# Nanobody substitutions against SH3 domain-binding glutamic acid-rich-like protein 3

A glutamate on one helix stands out at this site, meeting an aromatic ring, a threonine and an arginine of the starting nanobody. It belongs to an acidic patch on the target, SH3 domain-binding glutamic acid-rich-like protein 3 isoform X2 from Elasmobranchii. Every structure and binding outcome described here comes from computational prediction, not measurement.

Target sequence: MCPLSLSLSPSPHSWLVKSQQSEVTRVMDSKGIKYEMIDIAQNNSLKEEMRTKSGNPNALPPQIFNGEQHCGGYEDFVEAVETSDVRKFLKLD

Starting nanobody: QVQLVESGGGLVQAGGSLRLSCAASGFTSPIFTLYWYRQAPGKEREWVAAISRSGGITEYADSVKGRFTISRDNAKNTVYLQMNSLKPEDTAVYYCYVQKRGSYWGQGTQVTVSA

Computed backbone of the complex, before any changes:
């Protein structure tokens, strides 16, 4: 089972992106879920890798992966929280 | 699955107004961060506006700031784009967009602004 990673941009220009990333990290932390942060602002290849792995050339952070498997983005995460399916969403069970 | 349907496009004279709607359905919870994009003939699709799930955060492209207002009615699962002081340069197909696992685009609604 591969470790979880979260692709994000720590200082985005967009309030919307900043808000979404903060919500994901806050919820994951509160549930004791461990993950690695991948800072896509470090270089364009990390951003392109996020988009390639998510299968979406327009993908915006945050994006959540379990190893090479794409779990989803912000909207998918929020849905999983609302339906109490977070472990299934994260491919942990 | 997500279904996005735009409406409200049409032909309008410069200086006029239109209100576009984007209705979302097909989910347990059809409330999403929603983006408006537009594409003029021969140009790349460009971002226009965005609204958070609650409506508390809105963002606009510089070219439309002050003229366009994005809003939402979550009881109706609908996002609106109020377009005022329309210019011929605003002529385009307008799309709503949701990022959910991938890309979900509506079919688009044509806005044509005559001089």
């Amino acid at each position: 089972m591969c470790p979880l990673s979260l692709s994000l941009s720590p200082s985005p220009h967009s309030w919307l992106v900043k808000s979404q990333q903060s919500e994901v990290t806050r919820v994951m932390d509160s549930k004791g879920i461990k993950y690695e942060m991948i800072d896509i602002a470090q270089n364009n290849s990390l951003k392109e890798e996020m988009r390639t792995k998510s299968g979406n050339p327009n993908a915006l952070p945050p994006q959540i992966f379990n190893g090479e498997q794409h779990c989803g983005g912000y909207e998918d995460f929020v849905e999983a929280v609302e339906t109490s399916d977070v472990r299934k969403f994260l491919k942990l069970d | 699955q997500v279904q996005l349907v735009e409406s409200g496009g049409g032909l309008v004279q410069a200086g006029g107004s239109l209100r576009l709607s984007c209705a979302a359905s097909g989910f347990t919870s059809p409330i999403f961060t929603l983006y408006w994009y537009r594409q003029a003939p021969g140009k790349e699709r460009e971002w226009v506006a965005a609204i958070s799930r609650s409506g508390g955060i809105t963002e606009y492209a510089d070219s439309v700031k002050g003229r366009f207002t994005i809003s939402r009615d979550n009881a109706k699962n609908t996002v609106y784009l109020q377009m005022n002081s329309l210019k011929p340069e605003d002529t385009a197909v307008y799309y709503c967009y949701v990022q959910k696992r991938g890309s979900y685009w509506g079919q688009g609604t044509q806005v044509t602004v005559s001089a």

Numbering runs sequentially along each chain and follows no antibody scheme. Of the binder's three recognition loops, CDR1 and CDR2 meet the helices bearing target Leu16 and the glutamate, Glu75. CDR3 reaches from target Asp76 and Glu79 to the target loop containing Asn56 and Leu60. Each trial alters the working design, the best binder so far.

1. Alanine in place of Tyr35 in CDR1 is expected to hurt. The tyrosine rests against target Leu16 and Leu60, whereas alanine makes no lasting contact. A methyl group is probably too small to span these two hydrophobic side chains, and the working design keeps its tyrosine.

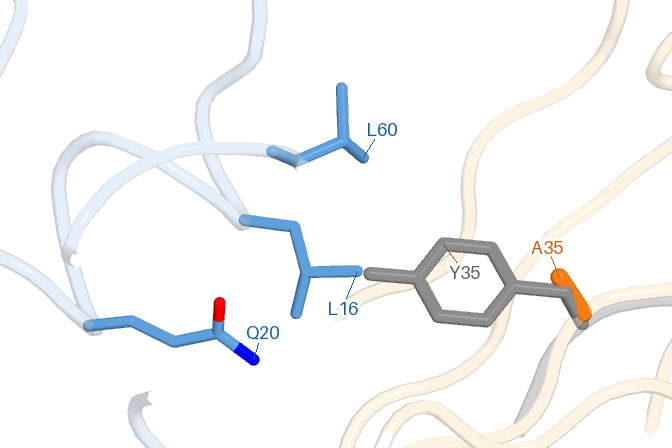
Alanine (orange) in place of Tyr35 (gray), with target Leu16, Gln20 and Leu60 (blue). Throughout, dashed lines are the polar contacts of just the one model drawn; only those that persist from model to model count as bonds in the text.

2. Phenylalanine in place of Ala50 in CDR2, with serine in place of Gly102 in CDR3, is expected to hurt greatly. The original residues only graze target Leu16 and Asn56, respectively, and the variant cannot be placed reliably on the target. The ring may crowd Leu16, but neither substitution is tested alone. Both are dropped.

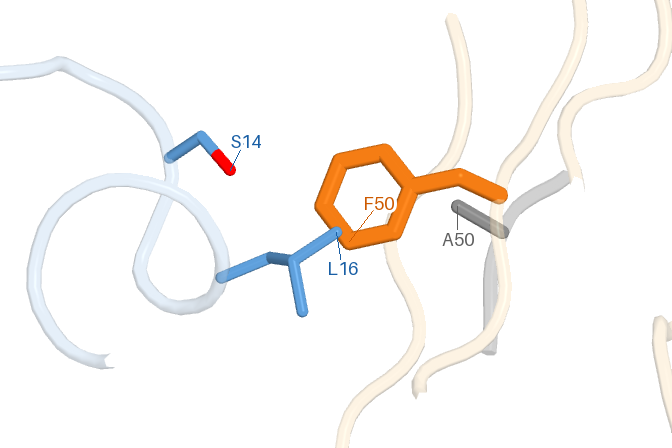
Phenylalanine in place of Ala50, with target Ser14 and Leu16.

3. Little change is expected from glutamate in place of Gln99 in CDR3. Glutamine lies against target Ala59 and Leu60 and hydrogen-bonds to the Leu60 backbone. Glutamate exchanges these contacts for a hydrogen bond to target Gln63. Gain and loss may roughly cancel, and glutamine stays.

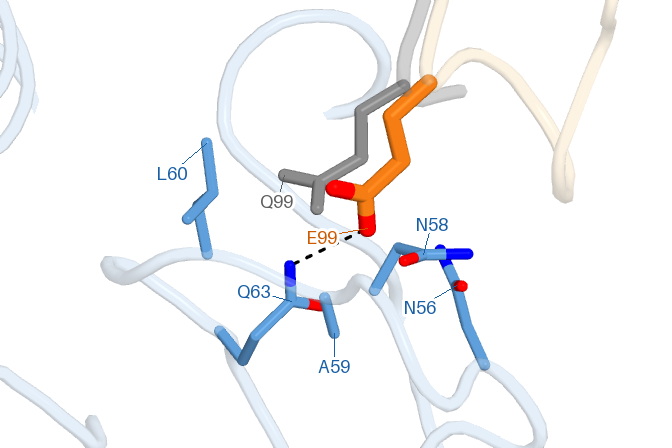
Glutamate in place of Gln99, with target Ala59, Leu60 and Gln63.

4. In CDR2, glutamate in place of Ser52 and glutamine in place of Arg53 are together expected to hurt. Arginine lies along target Tyr74 and Val78 and forms salt bridges with Glu75 and Glu82; glutamine merely brushes Val78. Binder Phe32 also loses target Glu75. Although binder Glu52 now presses on target Leu16, and binder Ile31 on target Glu82, the lost charge pairing probably matters more. The pair is discarded.

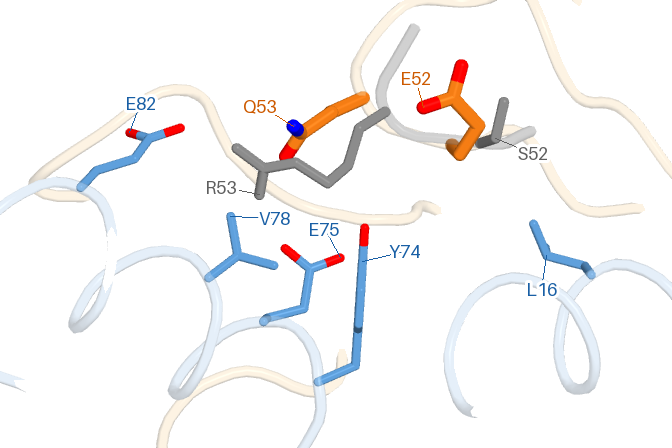
Glutamate in place of Ser52 and glutamine in place of Arg53, with target Leu16, Glu75 and Glu82.

5. Arginine in place of Tyr97 with asparagine in place of Lys100, both in CDR3, is expected to hurt. Tyrosine only skims target Asn56 and Asn58, while arginine hydrogen-bonds to the Asn58 backbone. The short, neutral asparagine, however, gives up lysine's salt bridge to target Glu79, a plausible cost beside an acidic helix. Neither is retained.

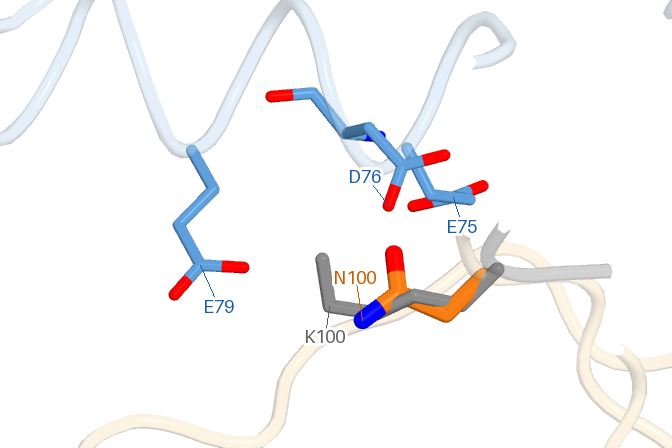
Asparagine in place of Lys100, with target Glu75, Asp76 and Glu79.

6. Combining tyrosine in place of Ile31 in CDR1 with threonine in place of Gln99 is expected to hurt. Binder position 31 remains marginal to target Glu75, while threonine, perhaps because it branches near the backbone, loses target Ala59 and Leu60. Binder Arg53 takes over from Phe32 in packing against target Glu75, and binder Tyr97 gains a hydrogen bond to target Asn56. The working design is unchanged.

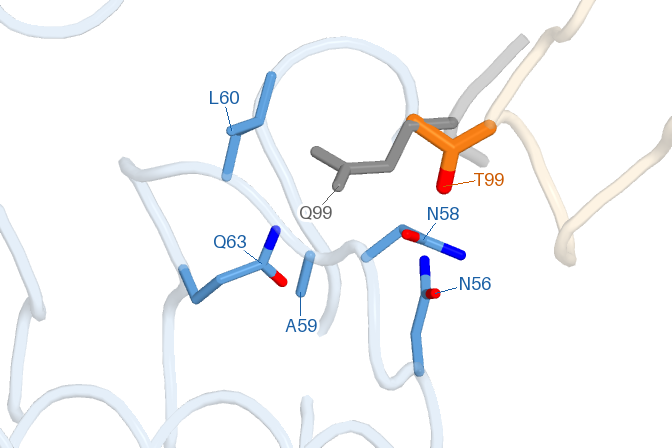
Threonine in place of Gln99, with target Asn56, Ala59 and Leu60.

7. Histidine in place of Phe32 and lysine in place of Thr33, neighbours in CDR1, are expected to hurt severely. Phenylalanine lies against target Glu75, and threonine touches target Leu16 while hydrogen-bonding to Gln20 and Glu75. No dependable arrangement emerges for the variant, which is set aside. A long lysine may not fit the threonine's niche, though either substitution could be responsible.

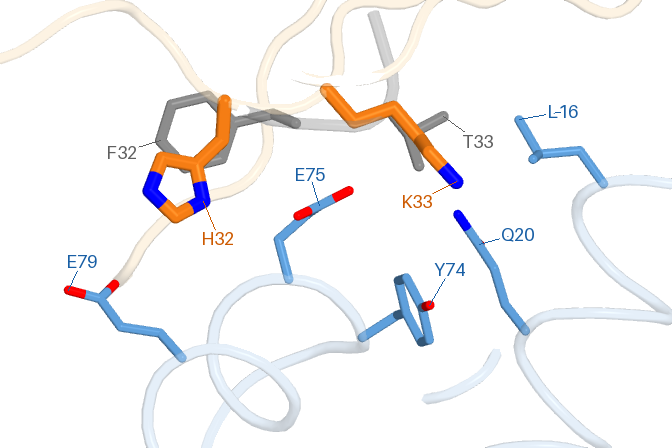
Histidine in place of Phe32 and lysine in place of Thr33, with target Leu16, Gln20 and Glu75.

8. Threonine in place of Phe32, joined by methionine in place of Ala50, is expected to hurt greatly and is not adopted. The pair removes the ring beside target Glu75 and adds bulk near target Leu16. The binder's position becomes uncertain, so contacts cannot separate the two effects.

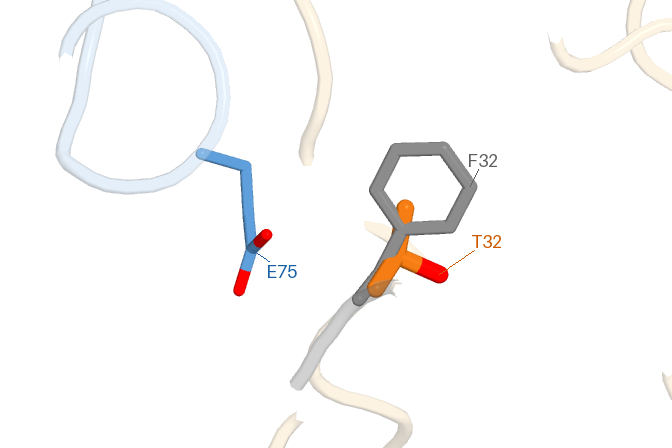
Threonine in place of Phe32, with target Glu75.

9. On its own, leucine in place of Ser52 is expected to hurt severely. Serine sits at the edge of contact with target Leu16, and leucine leaves no trustworthy model of the complex. Space may be too limited for a bulky, branched side chain, even next to a hydrophobic partner. Serine stays.

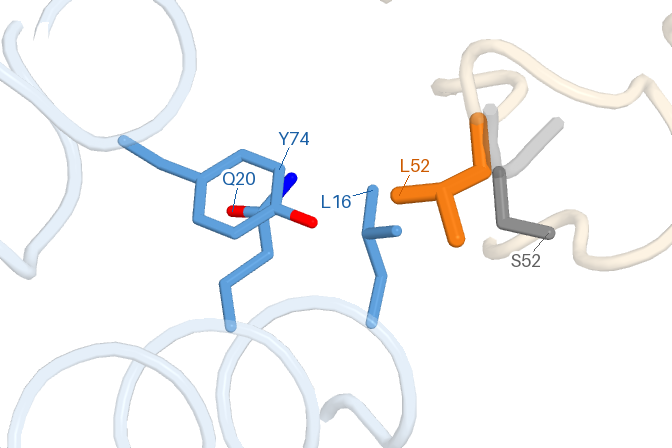
Leucine in place of Ser52, with target Leu16, Gln20 and Tyr74.

10. Asparagine in place of Phe32 is expected to hurt greatly. Without the ring against target Glu75, the binder has no well-defined placement. A small polar amide probably cannot cover the nonpolar stem of that glutamate, and phenylalanine is kept. Its loss alone might therefore account for trials 7 and 8.

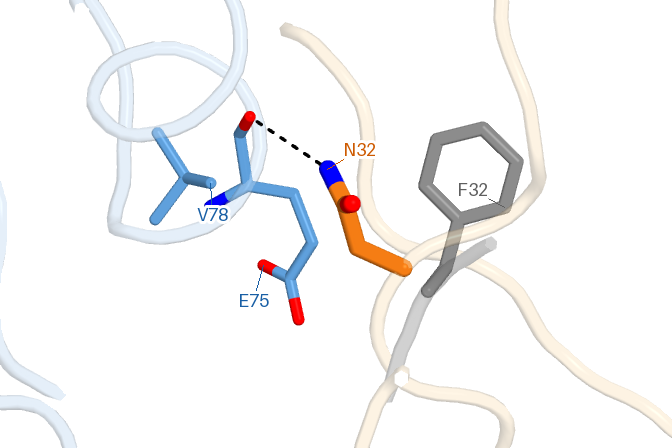
Asparagine in place of Phe32, with target Glu75 and Val78.

11. Lysine in place of Arg101 in CDR3 is expected to help, and it enters the working design. Both residues hydrogen-bond to target Asp76 through their own backbone, but only arginine also packs against it. Lysine preserves the positive charge near the acidic patch; the contacts do not explain why it does better.

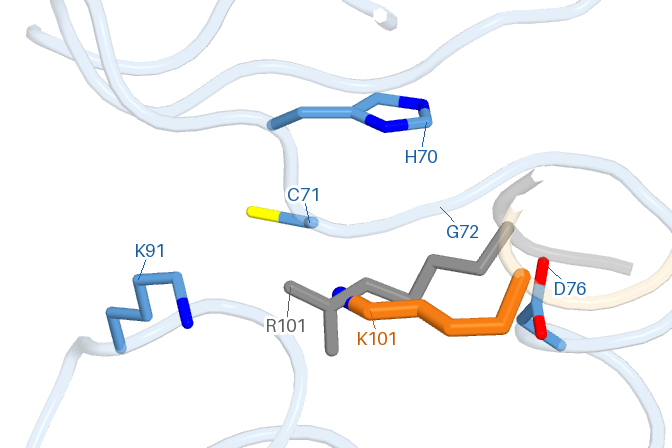
Lysine in place of Arg101, with target His70, Asp76 and Lys91.

12. Leucine in place of Phe32 is expected to make little difference. It rests against target Glu75 as the ring does. Set beside the asparagine result, this suggests that the position needs hydrophobic bulk more than aromaticity. Phenylalanine remains.

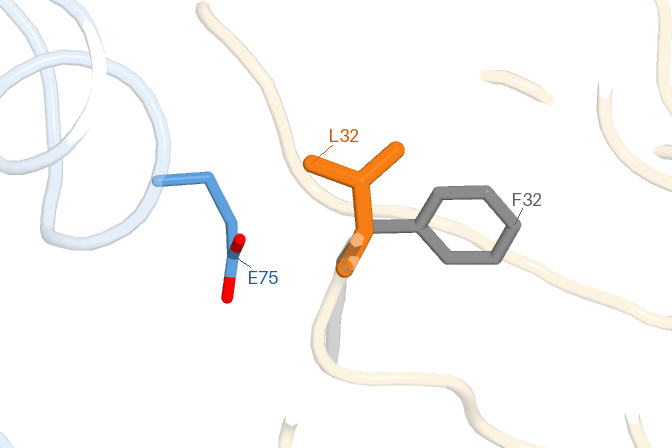
Leucine in place of Phe32, with target Glu75.

13. Within CDR3, aspartate in place of Gln99 and glycine in place of Ser103 are expected to help. Unlike glutamate, aspartate preserves the packing against target Ala59 and Leu60 and the bond to the Leu60 backbone. Glycine gives up serine's hydrogen bond to target Asn56, but binder Tyr97 now bonds to the backbone of target Asn58, and framework Trp105 settles against that residue. The smaller side chains may let the surfaces approach more closely. Both are carried forward, with their separate contributions unknown.

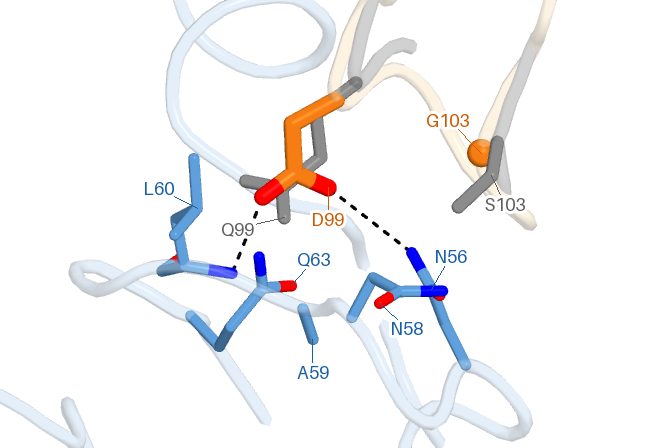
Aspartate in place of Gln99 and glycine in place of Ser103, with target Asn56, Asn58 and Leu60.

14. Arginine in place of both Tyr97 and Lys100 is expected to hurt. Arg97 loses tyrosine's hydrogen bonds to target Asn56 and Asn58. Arg100 forms salt bridges with target Glu75 and Glu79, where lysine pairs with Asp76 and Glu79. Despite gains elsewhere, including a bridge from binder Arg53 to target Glu23, binder Tyr35 leaves both target leucines and binder Phe32 leaves target Glu75. The new polar contacts apparently cannot repay these losses, and the pair is dropped.

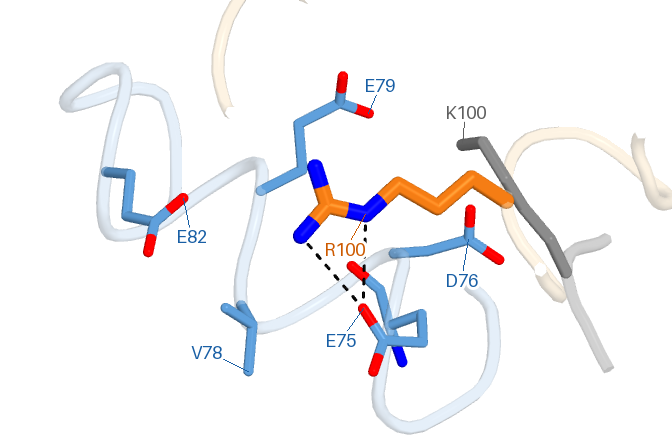
Arginine in place of Lys100, with target Glu75, Asp76 and Glu79.

15. Aspartate in place of Gly56 in CDR2, with threonine in place of Gly102, is expected to help. Where Gly102 only brushes target Asn56, threonine fits against target Gly55, and binder Asp99 gains a hydrogen bond to target Gln63. Binder position 56 has no stable contact before or after. The contacts point toward CDR3, but an indirect effect of Asp56 remains possible. Both join the working design.

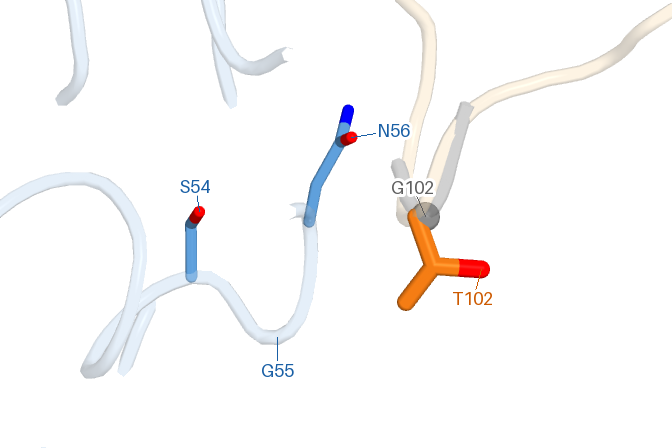
Threonine in place of Gly102, with target Ser54, Gly55 and Asn56.

16. Valine in place of Leu34 in CDR1 and leucine in place of Ile57 in CDR2 are expected to have little net effect. Neither residue at position 34 steadily engages the target. Leu57 keeps isoleucine's contact with target Leu16 but loses Trp15, which binder Glu59 now leans against, perhaps in compensation. Neither substitution is kept.

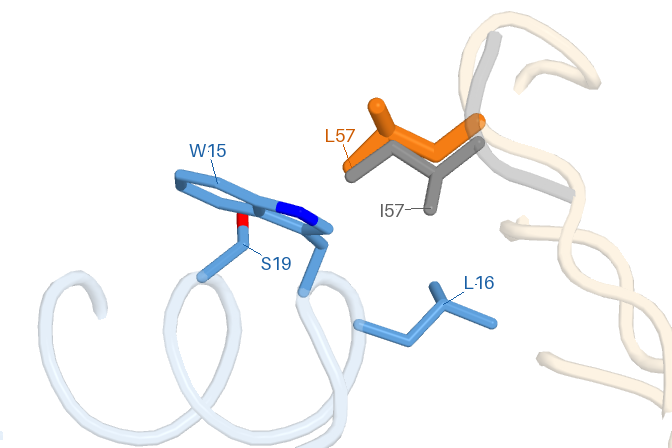
Leucine in place of Ile57, with target Trp15, Leu16 and Ser19.

The best design overall is that of trial 15, carrying Asp56, Asp99, Lys101, Thr102 and Gly103. It is predicted to be far better than the starting nanobody, and its interface is modelled with confidence.

Final sequence: QVQLVESGGGLVQAGGSLRLSCAASGFTSPIFTLYWYRQAPGKEREWVAAISRSGDITEYADSVKGRFTISRDNAKNTVYLQMNSLKPEDTAVYYCYVDKKTGYWGQGTQVTVSA

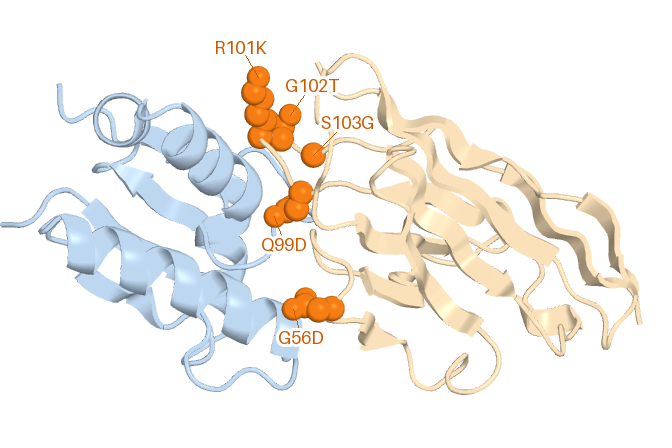
The final complex, with the target pale blue, the binder pale orange and side chains that differ from the start as orange spheres.

Against this target, the predictions favor hydrophobic cover: binder Tyr35 across target Leu16 and Leu60, an aliphatic residue at 57 beside target Leu16, and phenylalanine or leucine at 32 against target Glu75. They also favor positive charge facing the acidic helix, with binder Arg53 pairing with target Glu75 and Glu82, binder Lys100 with target Asp76 and Glu79, and lysine preferred to arginine at 101. Binder Thr33 hydrogen-bonds to target Gln20 and Glu75, and binder Glu59 to the target stretch from Ser14 to Leu16, though neither is varied alone.

Along the target loop from Gly55 to Leu60, the favored combination is compact: binder Asp99, Thr102 and Gly103, flanked by the rings of Tyr97 and Trp105. The predictions argue against trimming position 35 to alanine, a small polar residue at 32 and leucine at 52. Less certainly, because the evidence comes from paired substitutions, they also disfavor bulk at 50, arginine at 97 and removing the charge at 53 or 100.